The target was an Rrf2 family transcriptional regulator from unclassified Elusimicrobiota.

Target sequence: MKITALQEYGMRCLLQLAEREGTKPIQIRTIAEKEGLSADYVGKILMRLRRYGFVKSVRGLNGGYVLSRIPEKISVGEALMSLSEKPVQLKHLKRDLCAQFPGNLKECVHLRACNVRKIWSIIILQVYGNLNRIPLSTLLGDETLVQSNLSEIFSSGNPAAAAPVPAAPPSRGALS

Starting minibinder sequence: DDYFEWDEEEVVEYVEDYYFVLEQIGSGSNVGNFTDEELRDFARNFYKDVDFEDFDSEEEFESYLESRIREYFSNQ

Predicted complex (target, then binder):
């Protein structure tokens, strides 16, 4: 799985808006300055975030951008999916994933029943299903608080998970 | 290899959004003086003439449309 620049900088722009939620609209130049990005690039990021419903534009001399809803109601998984090159919905895997593979001469011969698609659905479900448990508000605050809150979200839900099998240490590393 | 096509309203929305970005950046004295109708007229005229197959990607198309917006609204 590849984390894209649009996902990285899109999340940073969202967090800038989330930190200032409930205040006046935030200007592009303010976000660009705080994040060390060009104003043009931030503008393009905000256009995409508006297209997918995470931010709103506010006209006027005191205008700018605001979140479309409070940070507690914005899913990190939803945001990262919308910032991906080709967003995918689990209930539309045939349209969103299978139809995009370039090697088929026509419609995929497995379109109606496909065992390989089941593997892709598991991967997507595990990644985004877990990320969807994280509200954007969880990422506000200092690094220590954020790490603690994330650990609490993921550690409470799976008491039956087996510990990873320990890898044997490298022989040379163990002797040094 | 990724065919894409926008409908007219998608072009209109993109023009409106990008114009708002230009306003926020503060480029040129004329950027803030155009009406919604003028933006829509530009977008519809652009839509009538565009062939989406002329572009290798949606990103290339977006860059072309942005440059056309800058040319039209900054030269006023």
């Amino acid at each position: 799985m590849k984390i894209t620049a649009l996902q990285e900088y899109g999340m940073r722009c969202l967090l800038q808006l989330a930190e200032r939620e409930g205040t006046k609209p935030i200007q592009i130049r303010t976000i660009a300055e705080k994040e060390g990005l060009s104003a043009d690039y931030v503008g393009k990021i905000l256009m995409r975030l508006r297209r997918y419903g995470f931010v709103k534009s506010v006209r006027g001399l005191n205008g700018g951008y605001v979140l479309s809803r409070i940070p507690e109601k914005i899913s990190v998984g939803e945001a990262l999916m919308s910032l991906s090159e080709k967003p995918v919905q689990l209930k539309h895997l045939k349209r969103d994933l299978c139809a995009q593979f370039p090697g088929n001469l026509k419609e995929c011969v497995h379109l109606r029943a496909c065992n390989v698609r089941k593997i892709w659905s598991i991967i997507i479900l595990q990644v985004y299903g877990n990320l969807n448990r994280i509200p954007l508000s969880t990422l506000l605050g200092d690094e220590t608080l954020v790490q603690s809150n994330l650990s609490e979200i993921f550690s409470s839900g799976n008491p039956a998970a087996a510990a990873p099998v320990p890898a044997a240490p490298p022989s040379r590393g163990a002797l040094s | 290899d990724d065919y894409f096509e926008w409908d007219e309203e998608e072009v209109v929305e993109y023009v409106e959004d990008y114009y708002f970005v230009l306003e926020q950046i503060g480029s040129g004295s004329n950027v803030g003086n155009f009406t919604d109708e003028e933006l829509r007229d530009f977008a519809r005229n652009f839509y009538k003439d565009v062939d989406f197959e002329d572009f290798d990607s949606e990103e290339e198309f977006e860059s072309y449309l942005e440059s056309r917006i800058r040319e039209y609204f900054s030269n006023q």

Every structure and every change in binding described here was predicted, and none was measured.

## Variant 1: F20Y

For F20Y, the computed result was weaker binding than that of the starting design, which remained the template. In binder helix 1, Phe20 had rested against the target's Ser57, Val58, Arg59, Gly64 and Tyr65. Tyrosine exchanged the packing against Val58 and Gly64 for hydrogen bonds to their backbone. These may not have repaid the cost of taking a hydroxyl out of water.

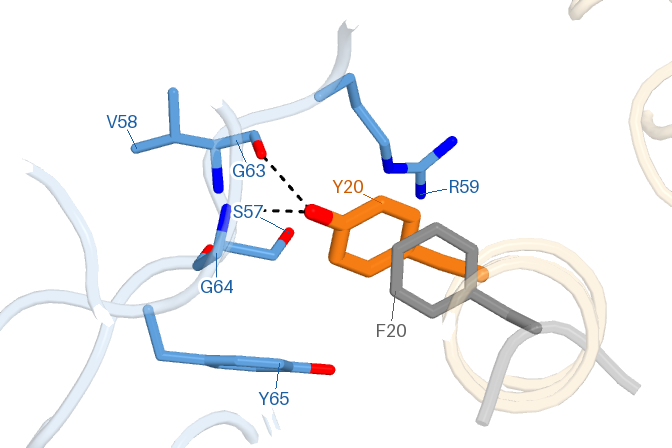
F20Y beside target Ser57, Val58, Arg59, Gly64 and Tyr65, with the old side chain gray, the new one orange and target residues blue. Here and below, any dashes link polar atoms that lie close in one sampled model; the text counts only contacts that most of the models share.

## Variant 2: E62D

The sequence containing E62D was predicted to bind more loosely and was dropped. Glu62, in binder helix 3, had only grazed target Arg51, whereas the shorter aspartate formed a salt bridge with target Lys44. The binder changed position, bringing its Trp6 against Arg51. The new contacts apparently did not make up for disturbing the original fit.

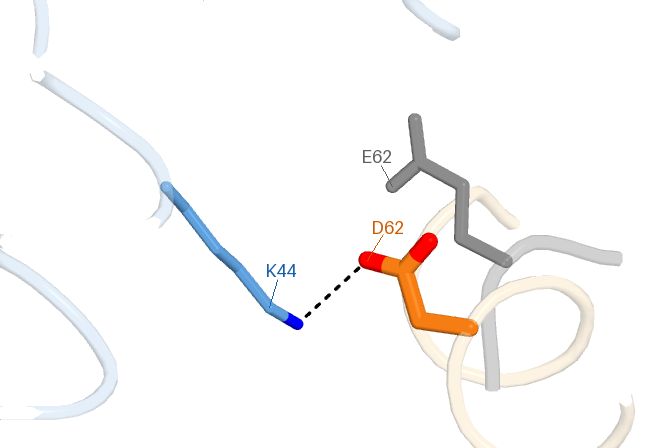
E62D and target Lys44, with the old binder superimposed on the new pose.

## Variant 3: W6Y and S74V

With W6Y and S74V in place, the template was predicted to be outperformed, and both substitutions were carried forward. The binder's loop residue Trp6 had merely brushed target Arg51, while Tyr6 hydrogen-bonded to it. Position 74, in binder helix 3, made no lasting contact as serine or valine. The hydrogen bond was a plausible source of the gain, but neither substitution was tested alone.

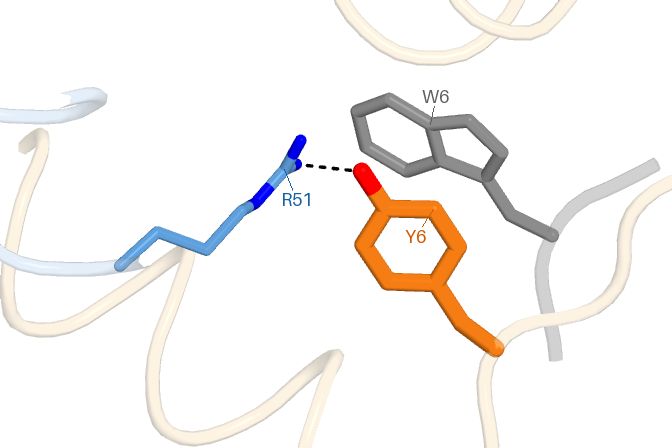
W6Y beside target Arg51.

## Variant 4: Y14L and E58Q

Under Y14L and E58Q, modelled binding was far worse, so the template stood. Tyr14 in binder helix 1 had lain against target Met47, but the smaller leucine scarcely reached Met47 or Arg51. In helix 3, binder Gln58 lost the salt bridge that glutamate had made with Arg51. Either loss could have mattered, and a new bridge from binder Arg70 to target Asp40 did not compensate.

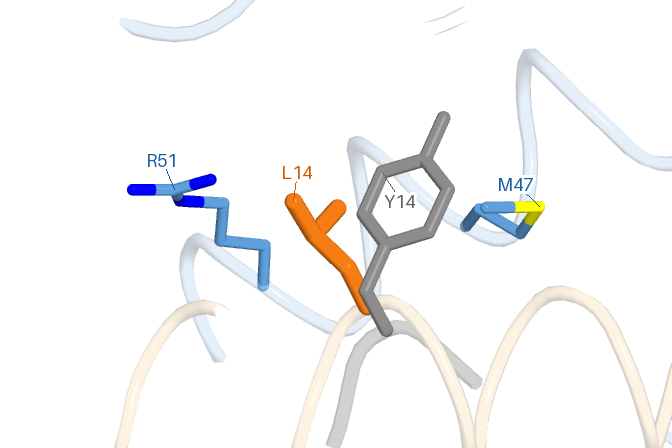
Y14L with target Met47 and Arg51.

## Variant 5: E16R and I25V

With E16R and I25V, both in helix 1, the binder ranked below the template in predicted binding. Binder Arg16 skimmed target Arg59, a like charge, where glutamate had made no stable contact. Binder Val25 still met target Ala39 but, one carbon smaller than isoleucine, lost target Ile28.

The binder also moved: its Tyr6 and Glu10 settled against target Arg51, Glu10 paired with target Arg50, and its Tyr18 left target Met47. The lost hydrophobic contact may have outweighed these gains.

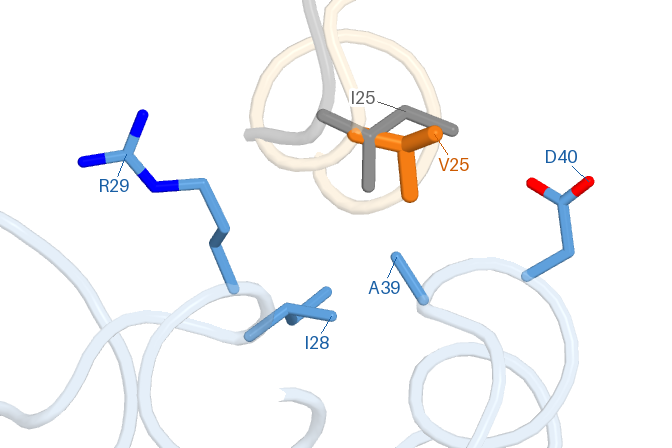
I25V with target Ile28, Arg29, Ala39 and Asp40.

## Variant 6: Y18L and E62D

The Y18L and E62D substitutions compromised predicted affinity and were not kept. Leu18 in binder helix 1 preserved the tyrosine's contact with target Met47. Binder Glu62, however, formed a salt bridge with target Arg51 in this template, and aspartate lost it. That was the more visible defect, although the leucine may have contributed. Binder Arg70 again paired with target Asp40.

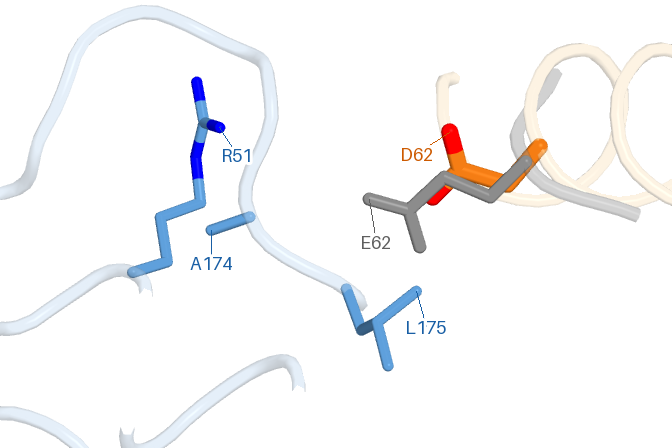
E62D with target Arg51, Ala174 and Leu175.

## Variant 7: D17Q and E66W

The computation for D17Q and E66W gave weaker binding, leaving the template unchanged. In binder helix 1, Gln17 stayed against target Met47 and Arg50 but replaced the aspartate's salt bridge to Arg50 with hydrogen bonds to Arg50 and Ser57. In helix 3, binder Trp66 leaned on target Lys44 without the glutamate's salt bridge. Removing two charge pairs probably cost more than was recovered, even with binder Arg70 bridging to target Asp40.

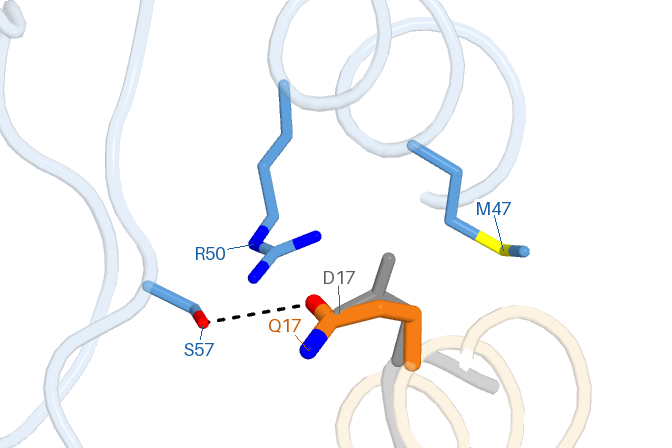
D17Q with target Met47, Arg50 and Ser57.

## Variant 8: F20Y

The sequence containing F20Y, now alongside Tyr6 and Val74, bound more loosely in the model and was set aside. Binder Tyr20 retained only target Arg59 from the patch that phenylalanine had covered, and this time made no backbone hydrogen bonds. Together with variant 1, this suggested that the site suited a ring without a hydroxyl.

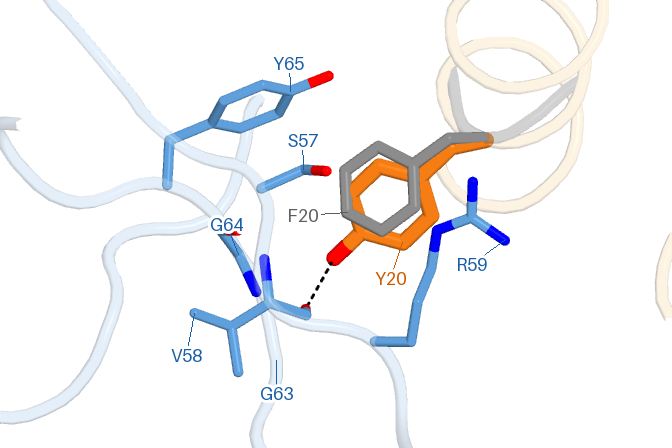
F20Y with target Ser57, Val58, Arg59, Gly63, Gly64 and Tyr65.

## Variant 9: E13Q

Once E13Q was introduced, the template was surpassed in predicted binding, and this variant replaced it. Glu13 in binder helix 1 had made no persistent contact, whereas glutamine lay against target Arg50. Binder Ile25 also gained contact with target Asp40. Removing an acid near an arginine might seem unfavorable, but Arg50 already had binder Asp17 as a partner, and a neutral neighbor may have fitted more easily beside that pair.

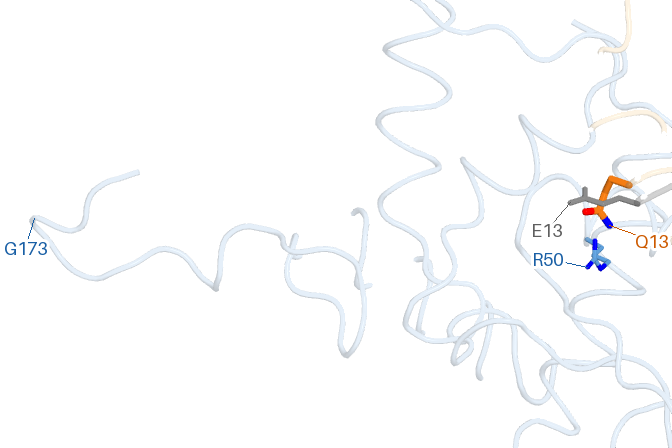
E13Q with target Arg50 and Gly173.

## Variant 10: E66Q

Under E66Q, predicted binding was far worse, and the substitution was discarded. Binder Gln66 lost both the packing and the salt bridge with target Lys44. Because glutamine is about the size of glutamate, the missing charge was the likely cause.

The binder resettled, breaking the bridges from its Asp2 and Asp36 to target Lys86 and Arg59, respectively, and parting its Ile25 from target Asp40. New contacts from binder Asp1, Tyr3 and Tyr6 to target Arg95, Pro87 and Arg51 did not rescue it.

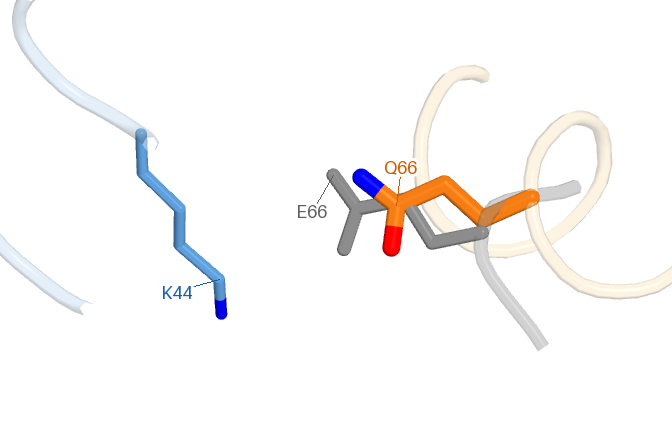
E66Q beside target Lys44.

## Variant 11: S27D

With S27D, the binder ranked about level with the template in predicted binding, and the template was retained. Ser27 sat in a binder loop without a consistent partner, and aspartate made only glancing contact with target Arg29. A nearby opposite charge seemed to add little when no salt bridge formed.

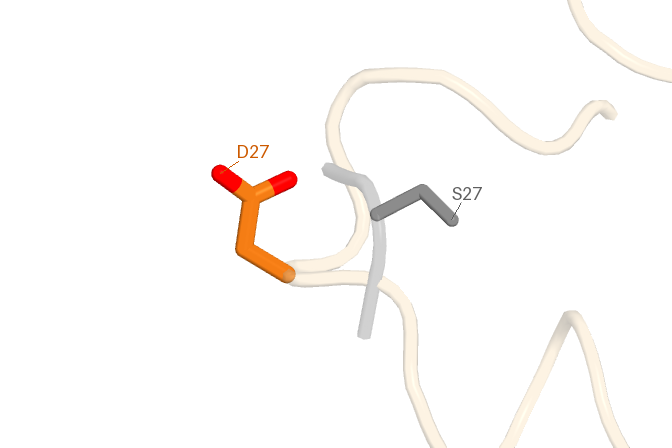
S27D, with the old binder superimposed on the new pose and no target residue near enough to draw.

## Variant 12: D17E and E66L

The D17E and E66L substitutions severely compromised computed affinity, and neither was kept. Binder Glu17 preserved the aspartate's contacts with target Met47 and Arg50, including the salt bridge. Binder Leu66 still touched target Lys44 but could not pair with its charge. The binder shifted, and its Tyr18 hydrogen-bonded to target Asp40. Variant 10 made position 66 the likelier culprit, although the longer acid at 17 could not be cleared.

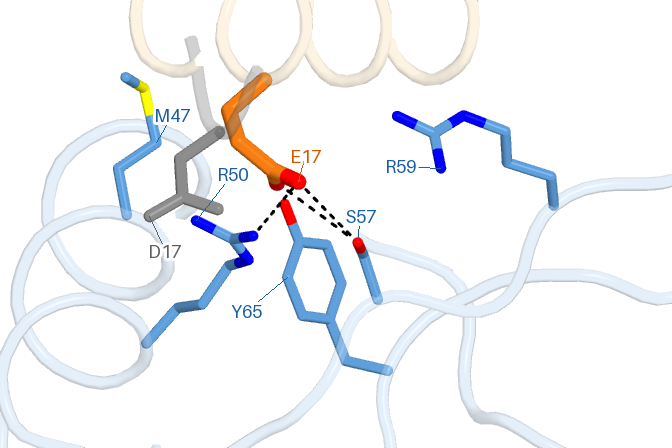
D17E with target Met47, Arg50, Ser57, Arg59 and Tyr65.

## Variant 13: E62D

Computed binding for E62D, this time on the template carrying Gln13, was far weaker, so glutamate stayed. Binder Asp62 lost the salt bridge to target Arg51, probably for lack of reach. The binder moved, separating its Asp2, Tyr18 and Ile25 from target Lys86, Met47 and Asp40, respectively. Its Tyr6 and Glu10 found new contacts with Arg51, and its Tyr3 with target Pro87, without offsetting the losses.

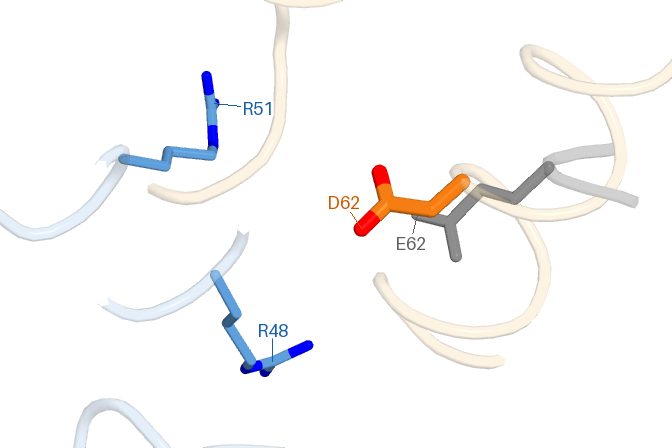
E62D with target Arg48 and Arg51.

## Variant 14: Q13E, I25N, E62H and E66Q

The sequence containing Q13E, I25N, E62H and E66Q was modelled as binding more loosely and was not adopted. Binder Glu13 now formed a salt bridge with target Arg50. Binder Asn25 kept target Ala39 and hydrogen-bonded to Asp40, but gave up Ile28 and a backbone hydrogen bond to Arg29. Binder His62 and Gln66 lost the bridges to target Arg51 and Lys44. The losses presumably dominated, though their shares could not be separated.

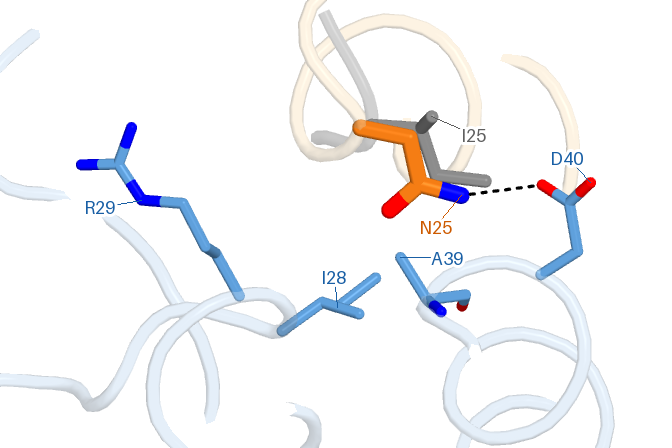
I25N with target Ile28, Arg29, Ala39 and Asp40.

## Variant 15: F34Y, E53S, Y64E and E66D

When F34Y, E53S, Y64E and E66D went in together, the template was predicted to be outperformed, and all four were kept. Binder loop positions 34 and 53 and helix 3 position 64 had no sustained target contact before or after. Binder Asp66 kept the salt bridge to target Lys44 without the glutamate's packing, while binder Tyr18 came against that lysine and Ile25 left target Asp40. The contacts did not clearly explain the gain, and no single substitution could be credited.

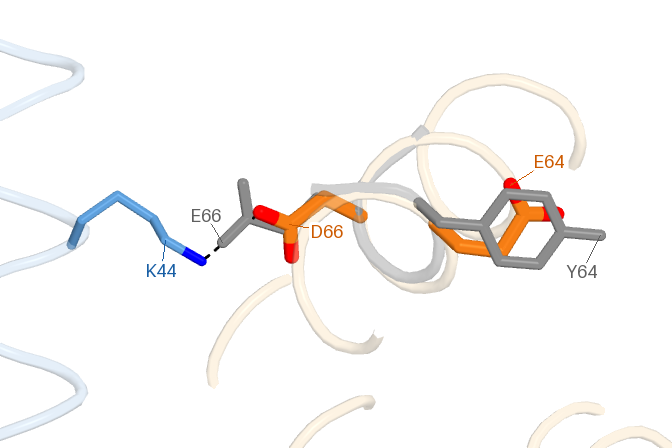
E66D and Y64E, with target Lys44.

## The resulting design

Variant 15 was the best overall, with far better predicted binding than the starting design and a confidently modelled interface. It carried W6Y, E13Q, F34Y, E53S, Y64E, E66D and S74V.

Final sequence: DDYFEYDEEEVVQYVEDYYFVLEQIGSGSNVGNYTDEELRDFARNFYKDVDFSDFDSEEEFESELDSRIREYFVNQ

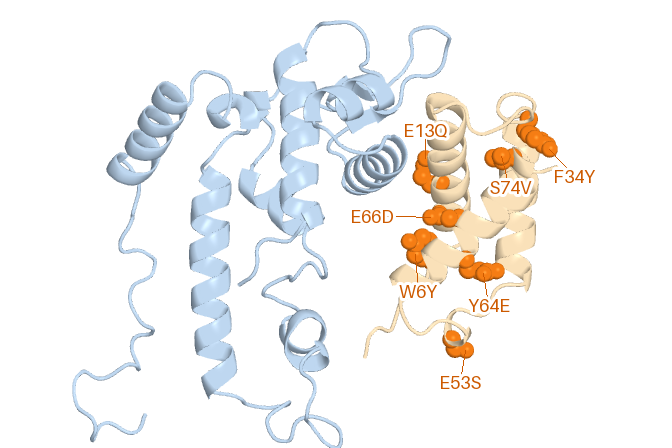
The whole final complex, with the target pale blue, the binder pale orange and side chains that differ from the start as orange spheres.

## What the predictions favored

The predictions favored a largely hydrophobic face on binder helix 1. Its Tyr14, Tyr18 and Val21 covered target Met47, its Val21, Gln24 and Ile25 met target Ile28, and its Phe20 lay on target residues 57 to 59, 64 and 65. Phenylalanine was preferred to tyrosine at binder position 20, and glutamine to glutamate at 13, beside target Arg50. Smaller side chains at binder positions 14, 18 and 25 appeared only in losing variants, though always with other substitutions.

Around that face, the favored design set acids against the target's basic residues: binder Asp2 with Lys86, Asp17 with Arg50, Asp36 with Arg59, Asp66 with Lys44, and Glu58 and Glu62 with Arg51, which also hydrogen-bonded to binder Tyr6. The clearest preferences were for glutamate's length at 62 and a negative charge at 66, where either acid served. The predictions argued against shortening the former, neutralizing the latter, or trading established packing and salt bridges for new polar contacts elsewhere.